# Fitting a minibinder to an ImmA/IrrE family metallo-endopeptidase

The surface this 65-residue minibinder covered on its target, an ImmA/IrrE family metallo-endopeptidase, consisted of strands bearing a hydrophobic patch, bordered by loops with serines, aromatic rings and charged side chains.

Target sequence: MTVARARLPDVEIPKDIRLRYDQFLDHFKGFEDLPAVRAIFGSKTKTALQSLRVEFFSSKWGYMGVSDEDGHLVVSTHYLRTGKRRDIYLDVVHELVHVRQFREGKELFPEGFEYPSAPTEIEAYRTCVAEGRRLGMDDAELFEYLKVEWMDEKDVRKLARNVGVRPPPRRPHRSARKRASS

Starting binder: MAEYKVTFAFPKGGRQLPRSEREPLNAVVDSGRVLEVIEPLSENRLLASLEYDGEEYEALLTRKS

All structures and outcomes here came from computed predictions of the interface, with no affinity ever measured. Each trial made replacements in the working design, meaning the best binder so far, and was compared with it.

## The binder's strands and helix

Trial 1 changed glycine 13 to asparagine, arginine 15 to phenylalanine, glutamate 58 to phenylalanine and leucine 60 to glutamate. Predicted affinity was lower. On the binder's fourth strand, Glu58 had hydrogen-bonded to target Ser59, and Leu60 had rested against target Phe57 and Val74. A carboxylate probably suited that greasy patch poorly, but the variant could not be placed reliably, so its new contacts were unknown.

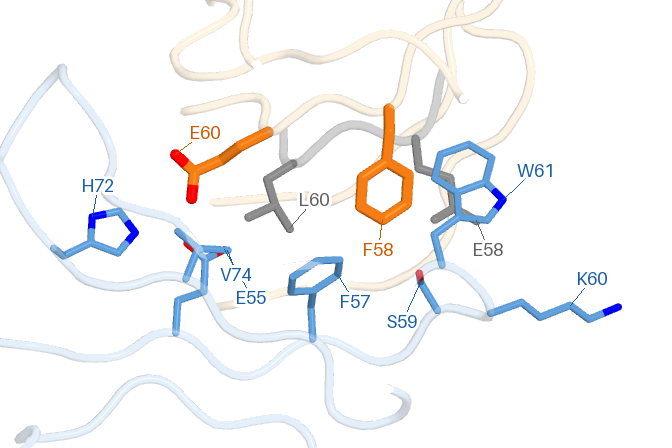
Glutamate 58 to phenylalanine and leucine 60 to glutamate, with old side chains gray, new ones orange, and target residues including Phe57, Ser59 and Val74 blue. Dashes in these pictures mark polar contacts in a single prediction; only those that persist from model to model count as bonds in the text.

In trial 2, phenylalanine 10 to glycine alone reduced predicted binding. This first-strand ring had lain against target Phe57 and Gly62. No dependable binding arrangement emerged, plausibly because glycine both removed hydrophobic surface and loosened the strand.

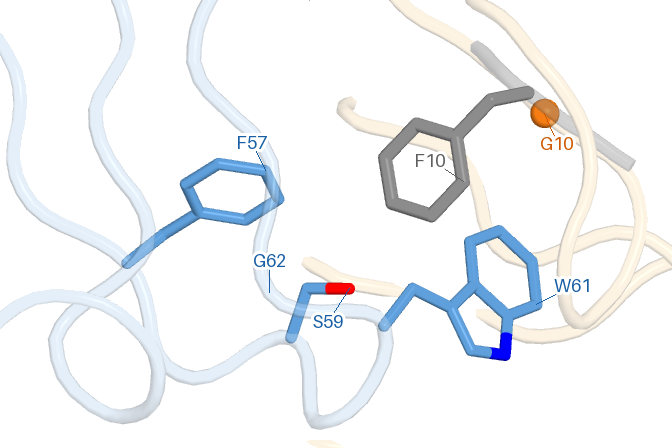
Phenylalanine 10 to glycine beside target Phe57, Trp61 and Gly62.

Trial 3 combined alanine 2 to serine, tyrosine 4 to tryptophan, proline 24 to alanine and serine 31 to asparagine, leaving predicted binding essentially unchanged. These sites, near the N-terminus and in the helix, made no consistent target contact before or after. Binder Phe8 traded target Phe57 for Ser67, and the replacements were not kept.

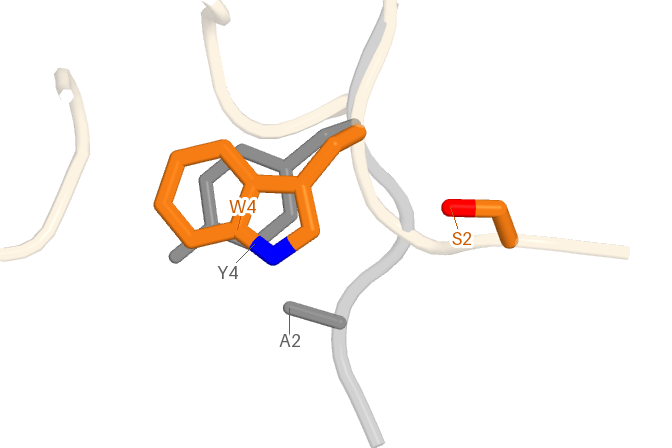
Alanine 2 to serine and tyrosine 4 to tryptophan, with the old binder overlaid on the new pose and no target residue close enough to draw.

## The binder's strands and neighbouring loops

Trial 4 changed glutamine 16 to serine, arginine 22 to leucine and glutamate 58 to valine, and computed binding went down sharply. The binder's loop residue Gln16 had hydrogen-bonded to the backbone of target Val66, while Arg22 in its helix had formed salt bridges with target Asp68 and Glu69. The variant's placement was uncertain, but serine may have been too short for the first job, and leucine lacked the charge for the second.

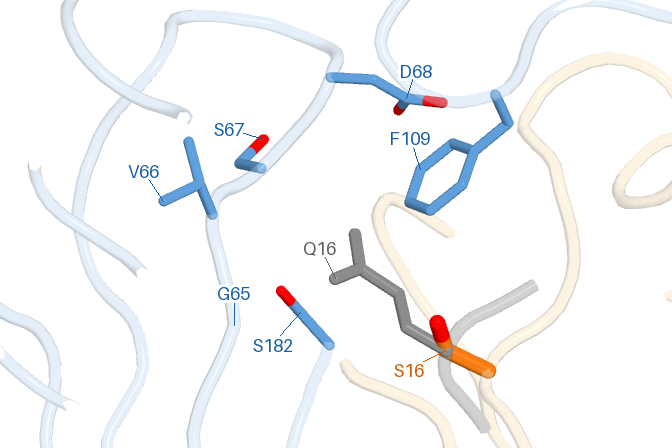
Glutamine 16 to serine, overlaid on the earlier pose near target Val66 and Phe109.

With phenylalanine 8 to methionine, arginine 15 to glutamate and glutamate 58 to isoleucine, trial 5 gave far lower predicted affinity. Binder Phe8 had covered target Phe57, Gly65 and Val74, and binder Arg15 had leaned on target Tyr115 and Trp150. Aromatic faces generally suit arginine better than glutamate, although no trustworthy complex was available to support that explanation.

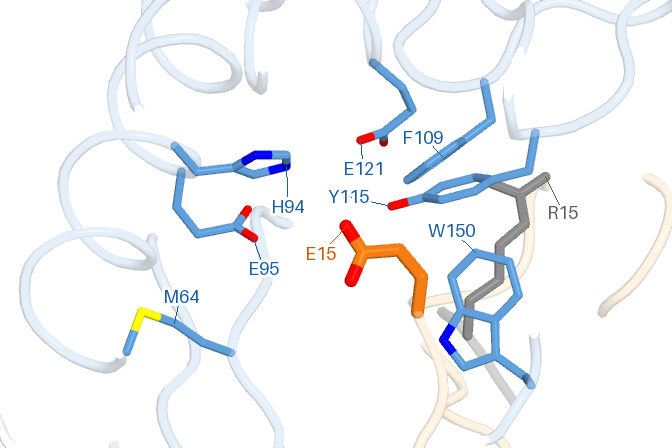
Arginine 15 to glutamate near target Tyr115, Glu121 and Trp150.

Trial 6 took lysine 5 to phenylalanine, glutamate 39 to arginine and glutamate 58 to threonine. Predicted binding was greatly reduced, and the binder's position was unresolved. Phenylalanine could not reproduce the salt bridge from binder Lys5 to target Glu69. Threonine, though polar, may have lacked the reach of Glu58 toward target Ser59 and Trp61.

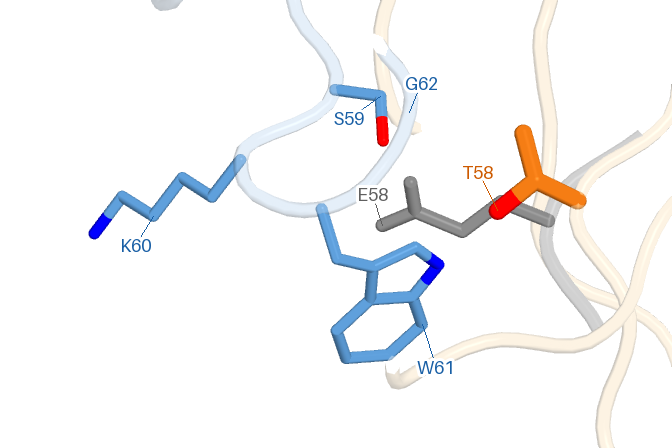
Glutamate 58 to threonine, overlaid on the earlier pose near target Ser59 and Trp61.

In trial 7, phenylalanine 8 to alanine, arginine 22 to alanine and arginine 33 to valine lowered predicted affinity. Binder Arg33 had no regular target partner, so losing the Phe8 ring and the Arg22 salt bridges seemed the likelier cause. The new contacts could not be assigned.

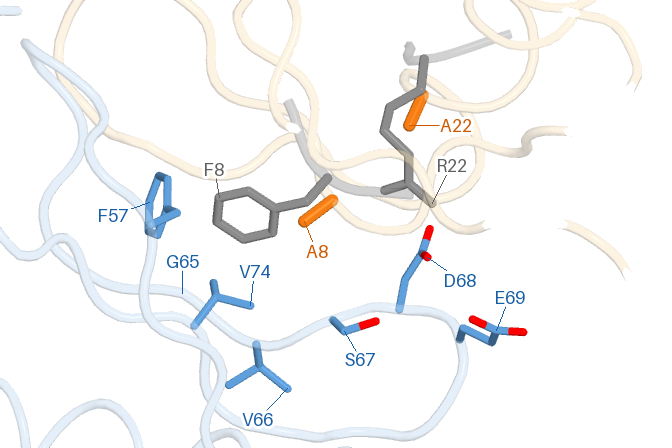
Phenylalanine 8 to alanine and arginine 22 to alanine, with target Phe57, Asp68, Glu69 and Val74.

Trial 8 changed proline 11 to histidine, lysine 12 to proline, arginine 22 to alanine and glutamate 58 to valine. Computed binding fell steeply, with no settled orientation. Binder Lys12 and Glu58 had both touched target Trp61, which binder Pro11 only grazed. Moving a proline may have reshaped the loop, on top of the lost Arg22 charge.

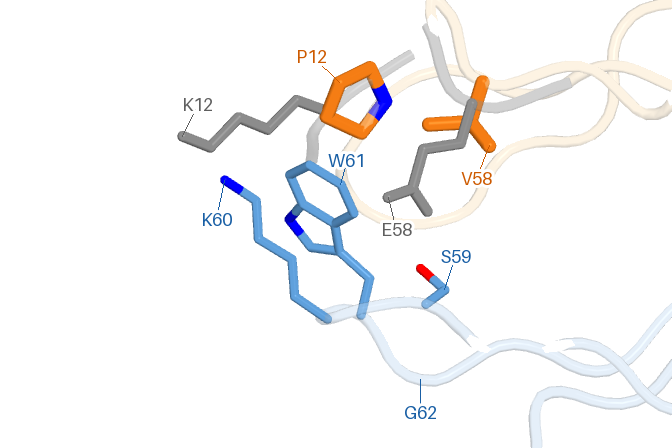
Glutamate 58 to valine and lysine 12 to proline around target Ser59 and Trp61.

Trial 9, arginine 45 to histidine, left predicted affinity about the same. This third-strand position gave up a salt bridge with target Glu55 and met target Tyr21 instead, while binder Glu58 gained hydrogen bonds to target Ser58 and the Ser59 backbone. Gains and losses may have balanced, and the working design retained arginine.

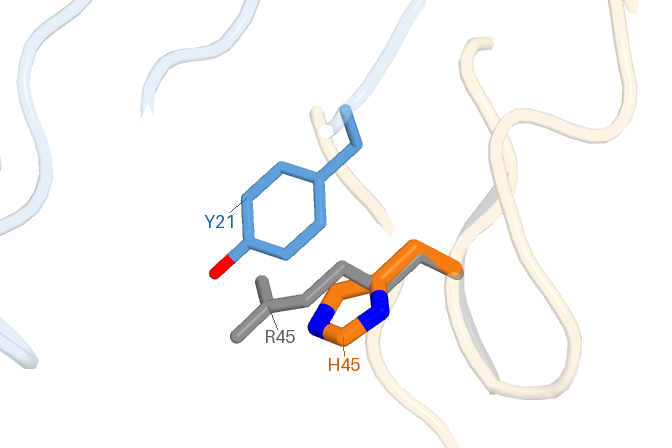
Arginine 45 to histidine beside target Tyr21, with the old binder overlaid on the new pose.

Trial 10 brought together phenylalanine 8 to methionine, glycine 14 to lysine, leucine 17 to tyrosine and glutamate 58 to phenylalanine. Predicted affinity was much lower. Binder Gly14 and Leu17 had merely brushed target Trp150 and Asp68, respectively. The more engaged Phe8 and Glu58 were stronger suspects, though the model gave no clear geometry.

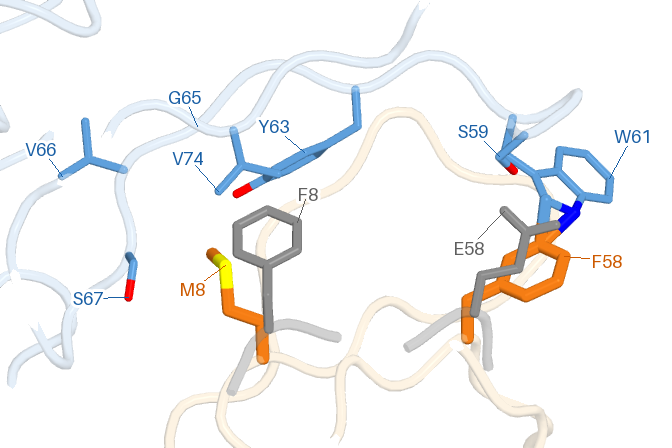
Phenylalanine 8 to methionine and glutamate 58 to phenylalanine near target Ser59, Trp61, Gly65 and Val74.

In trial 11, glycine 14 to aspartate, glutamate 39 to tryptophan and glutamate 58 to isoleucine strongly reduced predicted binding. Binder Glu39 had sat against target Leu19, where tryptophan may have been too bulky, and isoleucine could not supply the side-chain hydrogen bond to target Ser59. No reliable complex formed in the model, and the starting binder remained the working design.

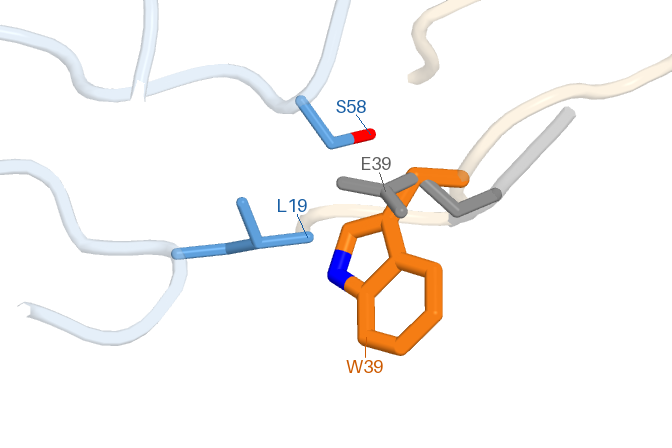
Glutamate 39 to tryptophan, overlaid on the earlier pose near target Leu19 and Ser58.

## The target's acidic loop and nearby aromatics

Trial 12 changed lysine 5 to arginine, and predicted affinity was higher. Both side chains formed a salt bridge from the first strand to target Glu69. Arginine's broad guanidinium group may have offered better geometry, but the contacts did not themselves explain the gain. Arg5 was carried forward.

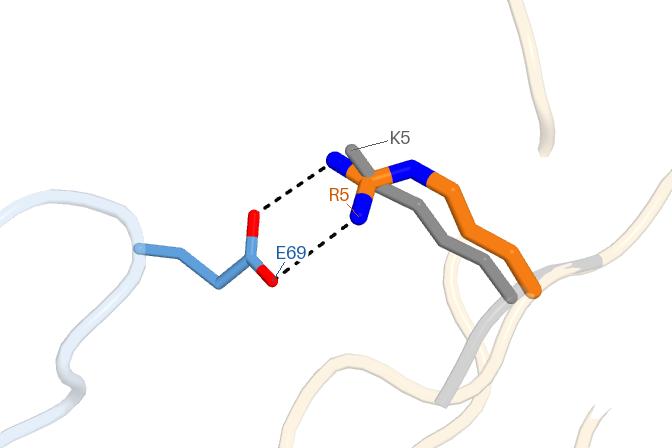
Lysine 5 to arginine opposite target Glu69.

Trial 13 combined glutamine 16 to histidine, arginine 19 to lysine and alanine 48 to valine. Computed binding went up. In the working design, Gln16 had contacted target Tyr63, Phe109 and the Val66 backbone. Histidine preserved these contacts and added hydrogen bonds to target Tyr63 and Ser182.

Binder Lys19 kept a hydrogen bond from its backbone to target Asp68, but lost arginine's bond to the Asp68 backbone and its salt bridge with target Glu69. Binder Val48 had no lasting target contact, while binder Arg15 gained a salt bridge with target Glu121. No single replacement could be credited, and all three entered the working design.

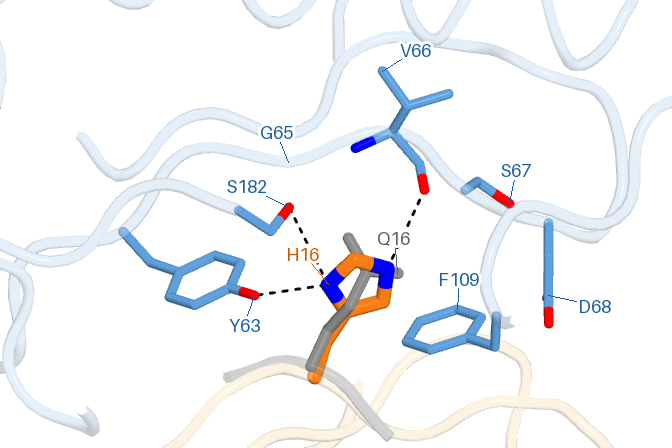
Glutamine 16 to histidine among target Tyr63, Val66, Phe109 and Ser182.

## The loops flanking the binder's sheet

Trial 14 changed arginine 15 to isoleucine, histidine 16 to glutamine, isoleucine 38 to tyrosine and leucine 41 to glutamine. Predicted binding improved. Binder Ile15 stayed against target Tyr115 and Trp150 without the Glu121 salt bridge, and the restored Gln16 held target Val66 and Phe109 but not Tyr63 or Ser182.

In another binder loop, Tyr38 reached target Lys60, where isoleucine had lacked a partner. Gln41 exchanged leucine's contacts with target Leu19 and Phe57 for hydrogen bonds to the side chain and backbone of target Ser58. These additions may have outweighed the losses, and all four replacements were kept.

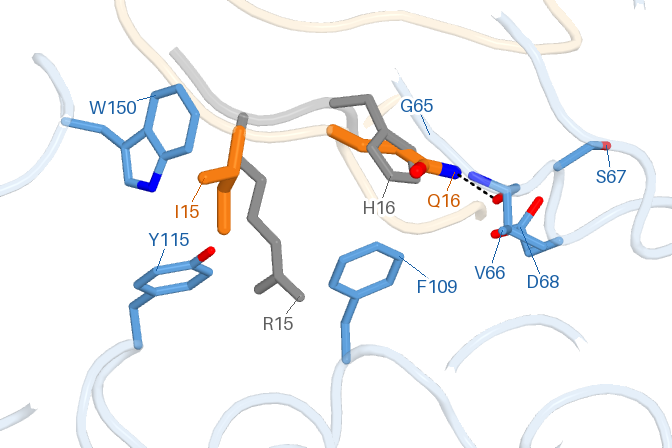
Histidine 16 to glutamine and arginine 15 to isoleucine near target Val66, Phe109, Tyr115 and Trp150.

In trial 15, threonine 7 to tyrosine, glutamate 36 to serine and glutamine 41 to alanine sent computed binding down. Binder Tyr7 met target Glu55 and His72 in place of Glu69. However, Ser36 lost glutamate's salt bridge with target Lys60, binder Tyr38 also left that lysine, and Ala41 lost the hydrogen bonds to target Ser58. A looser hold on this target loop was the likely cause, and the replacements were discarded.

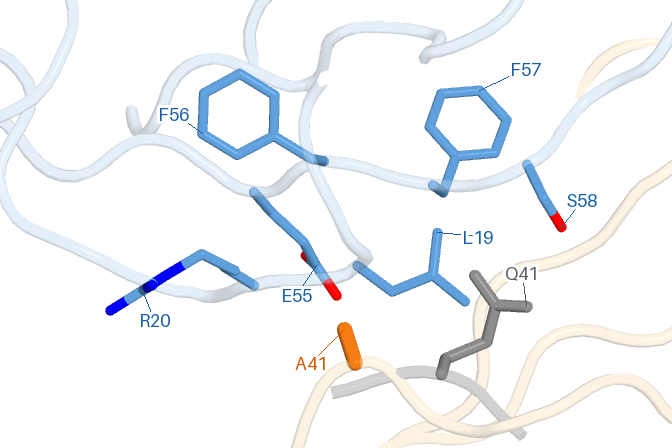
Glutamine 41 to alanine near target Leu19, Phe57 and Ser58.

## The whole interface

The best design came from trial 14, with far higher predicted affinity than the start and a confidently modelled interface. Its new residues were Arg5, Ile15, Lys19, Tyr38, Gln41 and Val48.

Final binder: MAEYRVTFAFPKGGIQLPKSEREPLNAVVDSGRVLEVYEPQSENRLLVSLEYDGEEYEALLTRKS

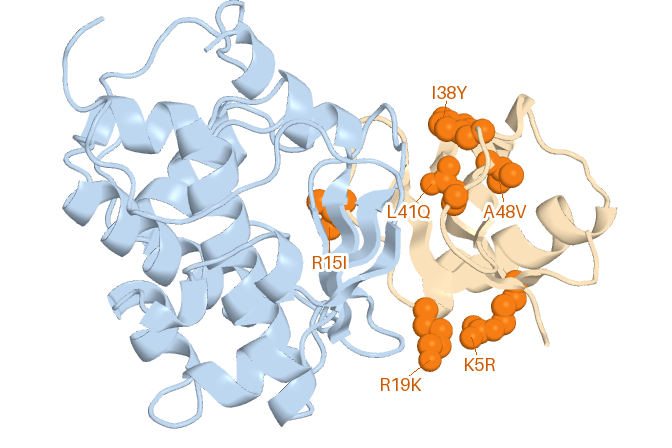
The final complex, with the target pale blue, the binder pale orange and side chains that differ from the start as orange spheres.

The predictions favored a hydrophobic binder face, with Phe8, Phe10, Leu47 and Leu60 gathered around target Phe57. Beside it, they favored complementary charges: binder Arg5 and Arg22 toward the target's Asp68 and Glu69 loop, and binder Glu36, accompanied by Tyr38, toward target Lys60. Long polar side chains, binder Gln41 and Glu58, suited target Ser58 and Ser59. Binder position 15 accommodated arginine or isoleucine against the target's aromatic rings, position 16 glutamine or histidine, and position 45 arginine or histidine.

The predictions argued most directly against stripping the ring from binder Phe10. They also disfavored every variant that replaced binder Phe8, Arg22, Glu39 or Glu58, charged position 60, or shortened Gln41, although those replacements always came with others and their individual costs remained uncertain.